# Tuning a nanobody against an Aeromonas UPF0033 protein

The target is a UPF0033 domain-containing protein from Aeromonas, possibly one domain of it: MERVDLRALRCPEPLIRVKLWLREAATGETRELLLSDPGSRRDIPRYLTRMGHHWETCEESADHLHLRVQVCHKELL

The starting binder is a 124-residue nanobody: QVQLVESGGGLVQAGGSLRLSCAASRRTFSDYTIAWFRQAPGKEREFVAKINGSDGSTTYGDSVKGRFTISRDNAEYLVYLQMDSLKPEDTAVYYCAADAMPFGYDYPEAYDYWGQGTQVTVSS

Co-folded model of the target and the binder:
């Protein structure tokens, strides 16, 4: 499982990188994300939920958030 | 999930006006940032205007500031682009785009959903 460290980046760059990854990723593909920027830690889980992807917290502290993401592209009828 | 449909494009003489409409699905409209971009043949997609979902604030590209107005009708799930004092250089395909986040940016990579585009042609 690939782990991507985004902790050096500031809002909005982590979210943009996640969006770009999701646009190219296949359903079922997984990735772990390391985030530190408070805006990114708030917005990335919210975005993943809005777009229908699965995510869970692996670890969370005052300094960082470690997420596991599984891509789920749902097609509309 | 979000469907965007542009309308209102057409042929107009320089100095004239057009109003473009962007219809979006009602469920997601009020939280999304909606933007207009345009693309002339052989050129990159250019930011025109946006209206943020969170507070309704607006931003305009320098080339259209003072001439174009973006507005939102949440009851009808519509976003409008009123284009006044049109010039031949405004000729382009105009795209409506939506960002799932309530504060949007002025570059295309930030936008998740795009309409098919509507042609605006301004004759001299």
């Amino acid at each position: 499982m690939e782990r991507v460290d985004l902790r050096a980046l500031r809002c909005p760059e982590p979210l943009i990188r996640v969006k770009l990854w999701l646009r190219e990723a296949a359903t079922g593909e997984t990735r772990e994300l390391l985030l530190s920027d408070p805006g990114s830690r708030r917005d990335i889980p919210r975005y993943l939920t809005r777009m229908g992807h699965h995510w869970e917290t692996c670890e969370e502290s005052a300094d960082h958030l470690h997420l596991r993401v599984q891509v789920c592209h749902k097609e509309l009828l | 999930q979000v469907q965007l449909v542009e309308s209102g494009g057409g042929l107009v003489q320089a100095g004239g006006s057009l109003r473009l409409s962007c219809a979006a699905s009602r469920r997601t409209f009020s939280d999304y940032t909606i933007a207009w971009f345009r693309q002339a043949p052989g050129k990159e997609r250019e930011f025109v205007a946006k209206i943020n979902g969170s507070d309704g604030s607006t931003t305009y590209g320098d080339s259209v500031k003072g001439r174009f107005t973006i507005s939102r009708d949440n009851a009808e799930y519509l976003v409008y682009l009123q284009m006044d004092s049109l010039k031949p250089e405004d000729t382009a395909v105009y795209y409506c785009a939506a960002d799932a986040m309530p504060f949007g940016y002025d570059y295309p990579e930030a936008y998740d959903y795009w309409g098919q585009g509507t042609q605006v042609t301004v004759s001299s």

The target site combines helical residues (I16, K19, L20, R23, D43, R46, Y47, R50 and M51) with loop residues (C11, P12, L76 and L77). The starting nanobody meets it through CDR3, home to every position from 99 to 113 discussed here. Numbering runs sequentially along each chain rather than following an antibody scheme. Every structure and outcome below is computed, not measured.

## 1. What do I34M and A110S do?

I34, in CDR1, makes no lasting contact, while A110 hydrogen-bonds through its backbone to target K19. The pair is predicted to improve binding and becomes the running best. M34 stays off the target, S110 keeps the bond, and binder M101 and P102 now reach target R46. The loop may settle differently, though neither mutation can claim the credit alone.

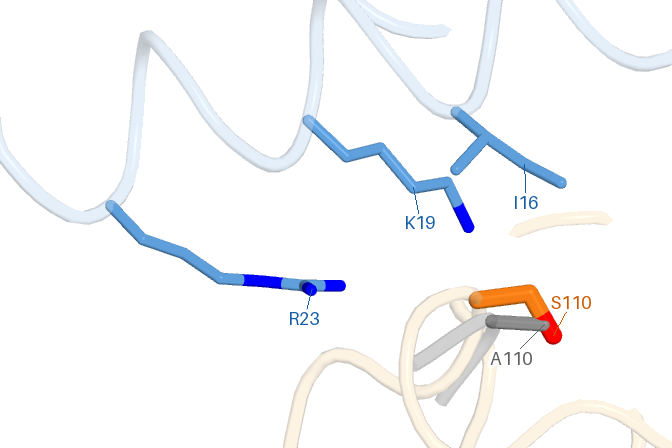
A110S beside target I16, K19 and R23, with the old side chain gray, the new one orange and target residues blue. Throughout, dashed lines are the polar contacts of just the one model drawn; the text follows the consensus of the predictions, so the two can differ.

## 2. How do R27L and Y111S fare?

R27, in CDR1, sits clear of the target, and Y111 makes a backbone hydrogen bond to target R23. The prediction is about level, so the running best stands. S111 keeps the bond, suggesting the ring is dispensable. Binder D31 gains contact with target R50, while M101 and P102 lose target R46.

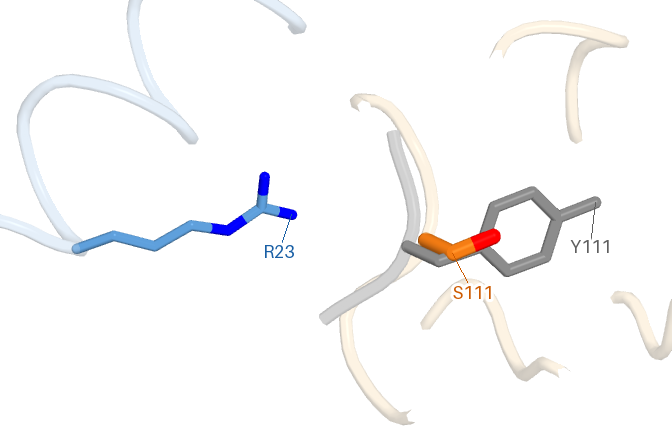
Y111S beside target R23.

## 3. What comes of P102E and Y111P?

P102 rests against target R46, and Y111 has its backbone bond to target R23. This design comes out ahead in the prediction, and both mutations carry forward. E102 forms salt bridges with target R46 and R50, and P111 keeps the backbone bond, although binder M101 leaves target R46. An acid between two arginines is the likely gain, but proline may also help by stiffening the loop.

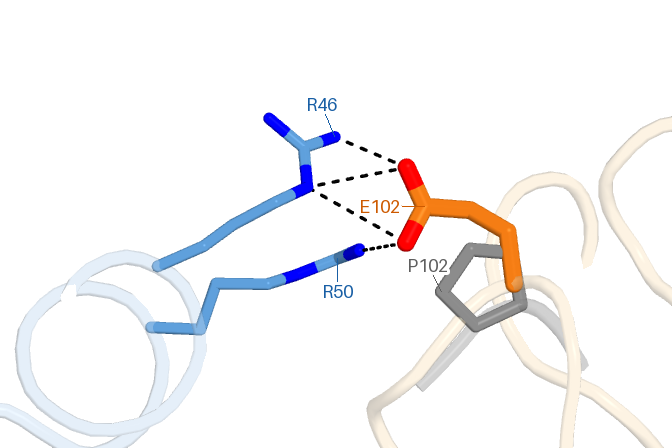
P102E with target R46 and R50.

## 4. What happens with D99E and P111Y?

D99 forms a salt bridge with target K19, and P111 bonds to target R23. The design underperforms badly in silico. Both interactions survive, and binder F103 reaches target L15 and K19, but E102 loses both salt bridges and M101 trades target D43 for R46. Since earlier designs tolerate Y111, the longer acid at 99 may be displacing the loop.

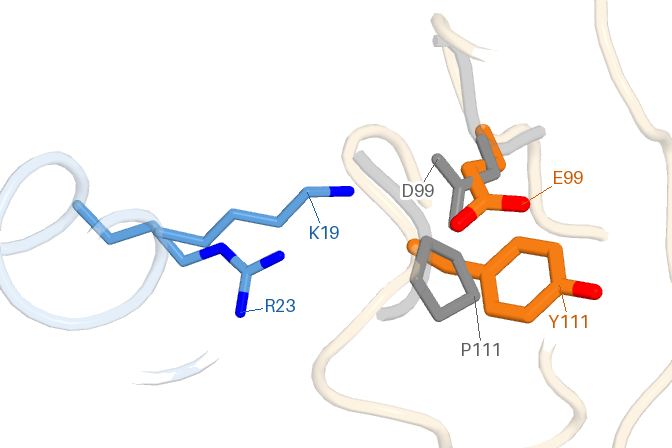
D99E and P111Y with target K19 and R23.

## 5. Where do Y105L and S110A lead?

Y105 lies against target C11 and P12, and the S110 backbone bonds to target K19. Together, the mutations are predicted to impair binding. L105 keeps target P12 and swaps C11 for I16, while A110 bonds to both K19 and R23. Leucine may cover the proline less well than a flat ring, though the loss of serine could also matter.

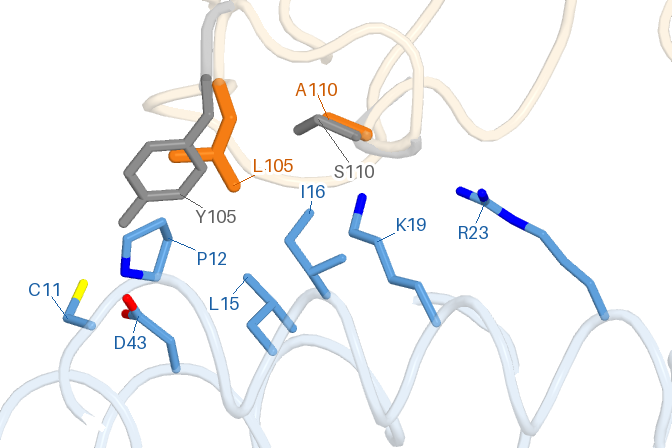
Y105L and S110A among target C11, P12, L15, I16, K19, R23 and D43.

## 6. What about A100S and M101K?

A100 nestles against target Y47 and makes a backbone bond to target R50, while M101 touches target D43 and Y47. The design falls far behind in the prediction, with no reliable placement on the target. Both mutations add polarity beside an aromatic ring, and lysine brings positive charge near target arginines, so either could be responsible.

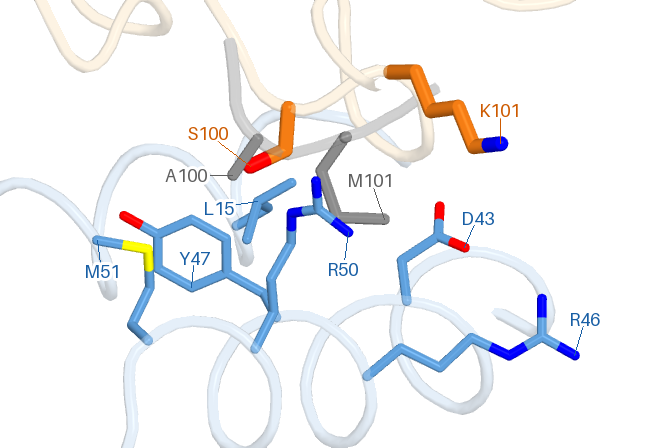
A100S and M101K among target L15, D43, R46, Y47, R50 and M51.

## 7. How do Y105N and D112Q perform?

Y105 covers target C11 and P12. D112 forms salt bridges with target K19 and R23, hydrogen-bonds to Y47, and touches Y47 and M51. The pair is predicted to impair binding severely, and the complex becomes uncertain. Neutral glutamine cannot form those salt bridges, a plausible cost on top of losing the ring at 105.

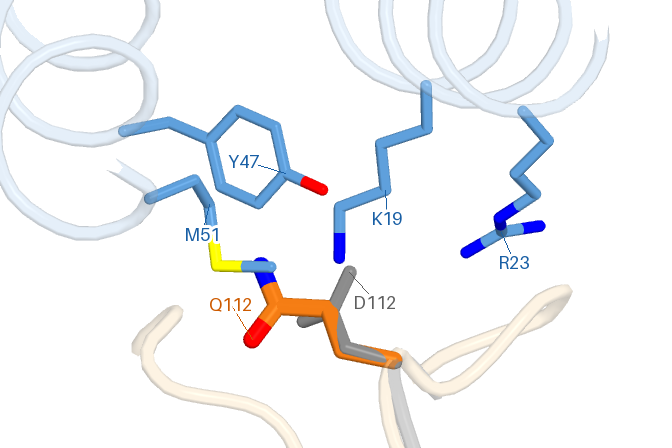
D112Q with target K19, R23, Y47 and M51, the variant laid onto the earlier design's pose.

## 8. What follows from S110I and Y113W?

S110 offers its backbone to target K19, and Y113 only grazes target M51. This design underperforms in silico. I110 keeps the bond and adds target I16 and L20, and W113 settles against M51, but binder E109 loses its backbone bond to target R23. The added bulk may shift the backbone enough to outweigh the new hydrophobic contacts.

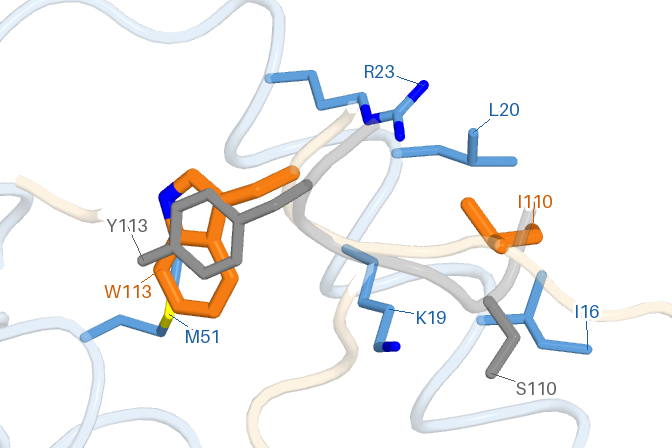
S110I and Y113W with target I16, K19, L20, R23 and M51.

## 9. What do M101Y and S110I bring?

M101 lies against target D43 and Y47, and S110 bonds to target K19. The design comes out far behind in the prediction, without a trustworthy binding arrangement. Because I110 still allows one in design 8, suspicion falls on tyrosine, which may not fit where flexible methionine does.

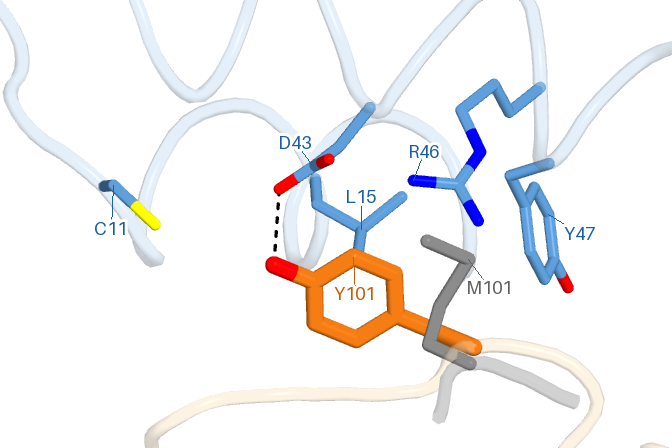
M101Y among target C11, L15, D43, R46 and Y47.

## 10. How do A100F and E109L turn out?

A100 contacts target Y47 and R50, while E109 touches target L20 and makes a backbone bond to R23. In silico, the design underperforms by a wide margin and finds no convincing position. Phenylalanine may overfill alanine's space, and leucine removes an acid near a basic surface.

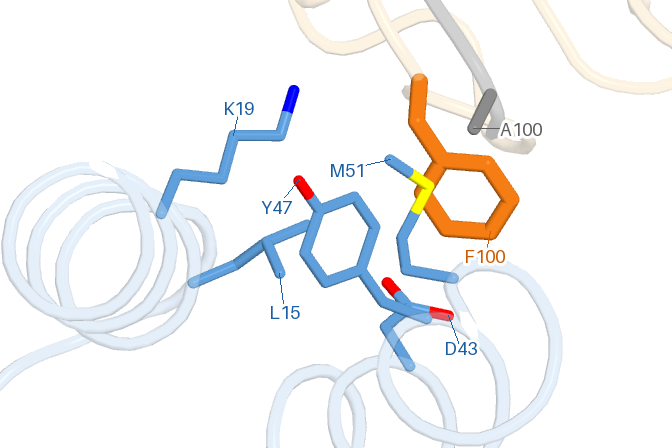
A100F among target L15, K19, D43, Y47 and M51.

## 11. What is the effect of E102D and D112G?

E102 pairs with target R46 and R50, and D112 with target K19 and R23. The mutations are predicted to impair binding sharply, leaving the placement unresolved. Glycine removes the whole side chain at 112, which could explain the result and obscures whether a shorter acid works at 102.

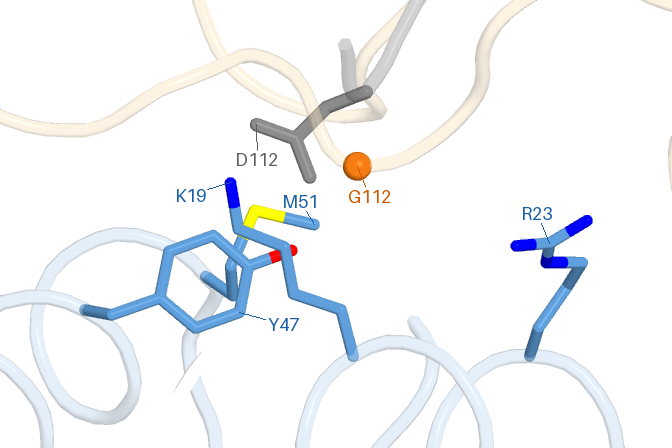
D112G with target K19, R23, Y47 and M51.

## 12. What happens with A100G and Y105G?

A100 leans on target Y47 and bonds to R50, and Y105 meets target C11 and P12. The prediction puts this design far behind, with no dependable complex. The glycines strip away contact surface and probably loosen CDR3.

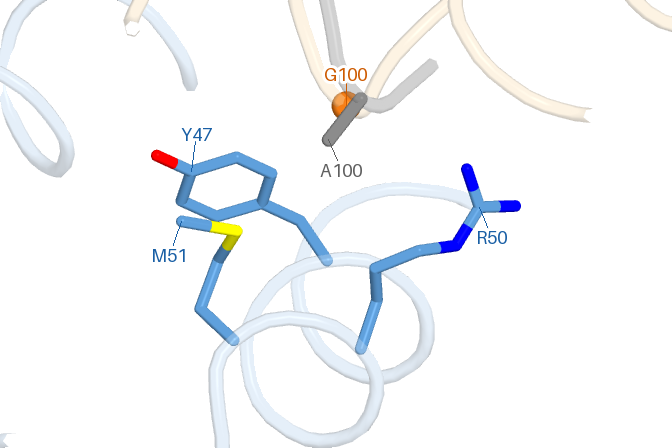
A100G with target Y47, R50 and M51.

## 13. How do R27K and S110R fare?

R27 has no persistent partner, while S110 bonds to target K19. The design underperforms heavily in silico, and its position is unclear. R27K is a conservative change away from the interface, so the likelier cause is a bulky positive charge at 110, beside target K19.

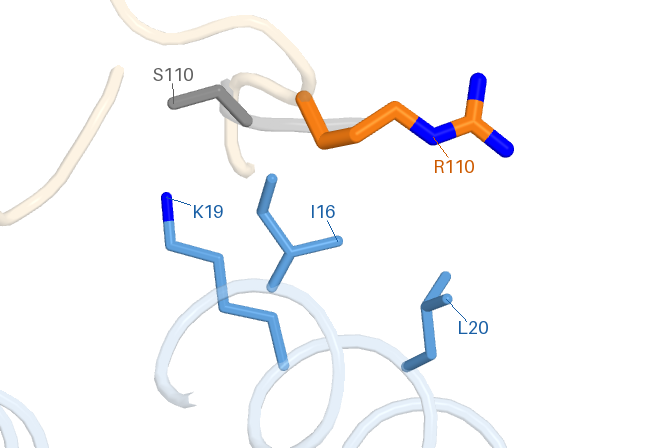
S110R beside target I16, K19 and L20.

## 14. What comes of Y32P and Y107F?

Y32, in CDR1, brushes target R50, and Y107 touches target P12. The pair is predicted to improve binding and joins the running best. P32 sits off the target, and F107 contacts target I16. In CDR1, D31 loses a salt bridge with target R50, but F29 now lies against R50 and M51, and S30 makes a backbone bond to R50. Proline may reshape CDR1, while phenylalanine suits a hydrophobic neighbor, but their shares cannot be separated.

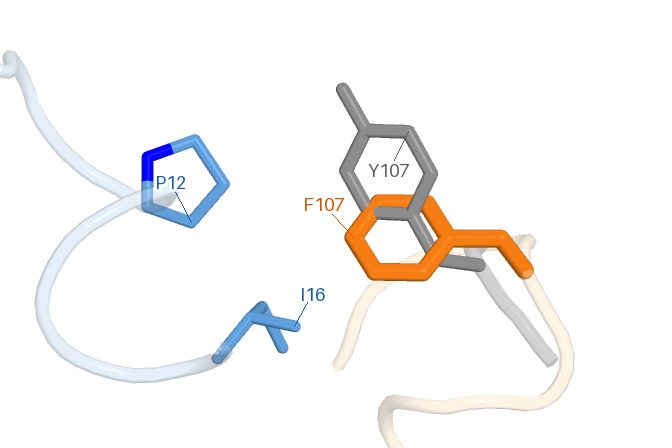
Y107F with target P12 and I16.

## 15. What about Y105N and F107M?

Y105 rests on target P12, and F107 on target I16. The design lands far behind in the prediction, with no credible docking arrangement. Removing both rings probably leaves this nonpolar patch poorly covered.

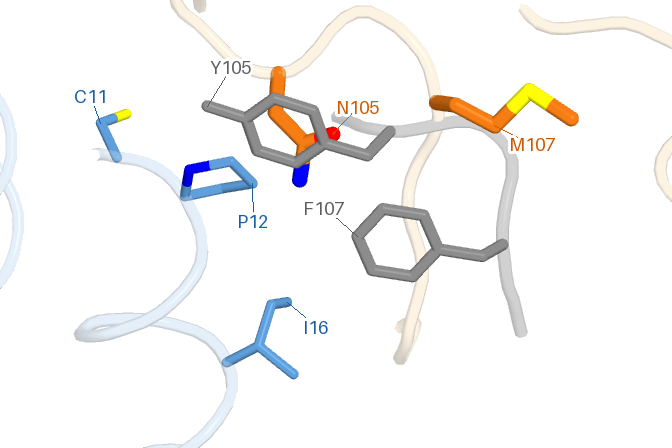
F107M and Y105N with target C11, P12 and I16, the variant laid onto the earlier design's pose.

## 16. Where do E102K and Y105M lead?

E102 bridges target R46 and R50, and Y105 touches target P12. These mutations are predicted to impair binding greatly. Neither new residue holds a contact, although binder F103 reaches target D43. The arginines probably repel lysine, compounding the lost proline contact.

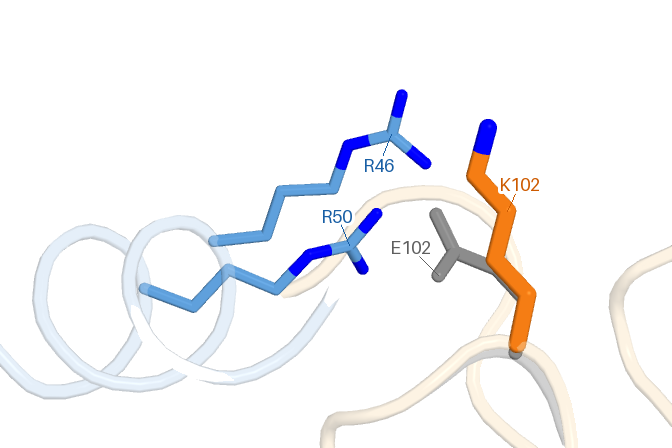
E102K with target R46 and R50.

## 17. How do F29Y and Y105L perform?

F29 lies against target R50 and M51, and Y105 against target P12. The design underperforms markedly in silico. Y29 keeps only target M51, and L105 disengages. Binder E102 also loses target R50, and D112 loses target R23 and M51. Such scattered losses suggest that the whole nanobody shifts.

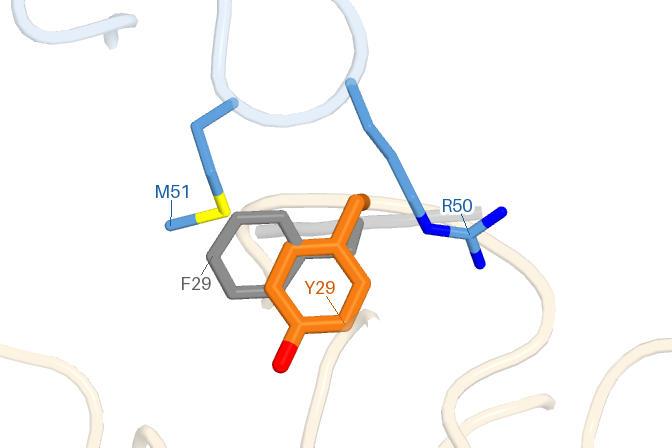
F29Y with target R50 and M51, the old binder laid onto the new pose.

## 18. What do Y105F and S110L do?

Y105 contacts target P12, and S110 bonds to target K19. The pair comes out far behind in the prediction. Yet F105 touches target P12 and I16, L110 keeps the bond while meeting I16, K19 and L20, and binder F103 gains target L15 and D43. Only binder F29's contact with target M51 disappears, so the contacts do not explain a drop this large.

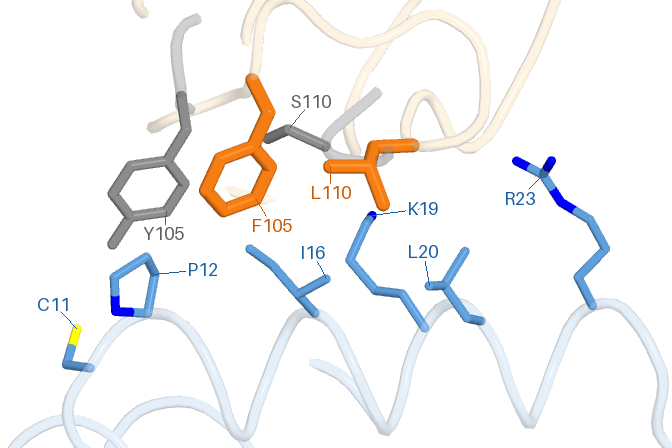
S110L and Y105F among target C11, P12, I16, K19, L20 and R23.

## 19. What follows from R26K and Y105R?

R26, in CDR1, skims target L76 and L77, and Y105 sits on target P12. The design is predicted to impair binding severely. K26 contacts target L76, but R105 finds no stable partner, E102 loses both salt bridges, and E109 leaves target L20. Arginine likely suits the nonpolar patch poorly and unsettles CDR3.

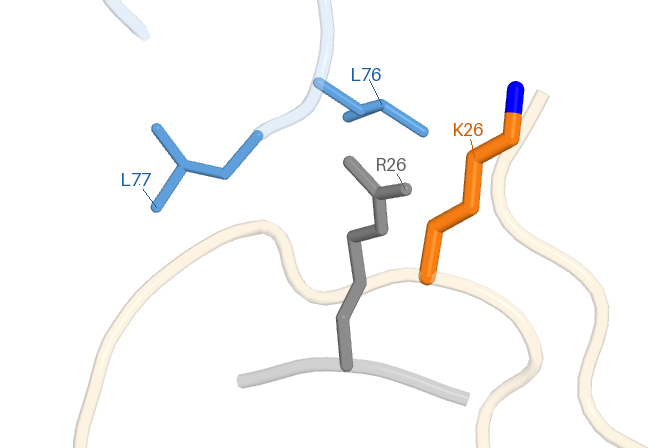
R26K with target L76 and L77.

## What this target wants

The overall best is design 14, carrying Y32P, I34M, P102E, Y107F, A110S and Y111P: QVQLVESGGGLVQAGGSLRLSCAASRRTFSDPTMAWFRQAPGKEREFVAKINGSDGSTTYGDSVKGRFTISRDNAEYLVYLQMDSLKPEDTAVYYCAADAMEFGYDFPESPDYWGQGTQVTVSS

It comes out far ahead of the start in the prediction, although its modelled interface is only moderately confident.

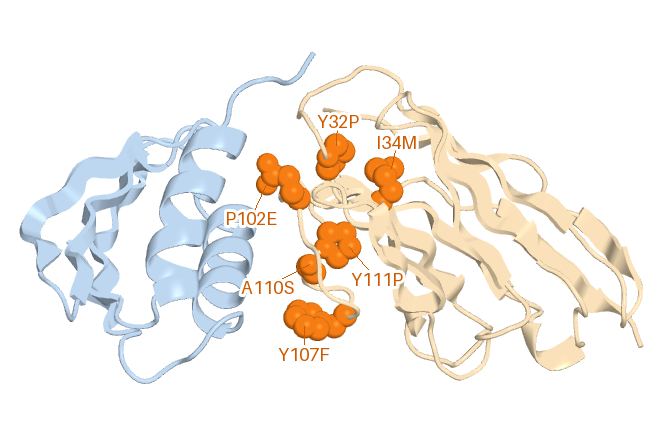
The final complex, with the target pale blue, the binder pale orange and side chains that differ from the start as orange spheres.

The predictions favor acids facing the target's basic residues: D99 at K19, D112 at K19 and R23, and E102 at R46 and R50. They favor small A100 and flexible M101 against target Y47, and aromatic rings on the nonpolar patches: Y105 at P12, F107 at I16, and F29 at R50 and M51. Binder residues 109 to 111 hold target K19 and R23 through the backbone, with a small serine preferred at 110 and proline accepted at 111.

The predictions argue against new positive charges in CDR3, extra bulk at 100, 101 or 110, and removing the acid at 112. Every design that replaces Y105 also falls behind, even with phenylalanine. Because mutations always come in pairs, these preferences remain inferences about the individual positions.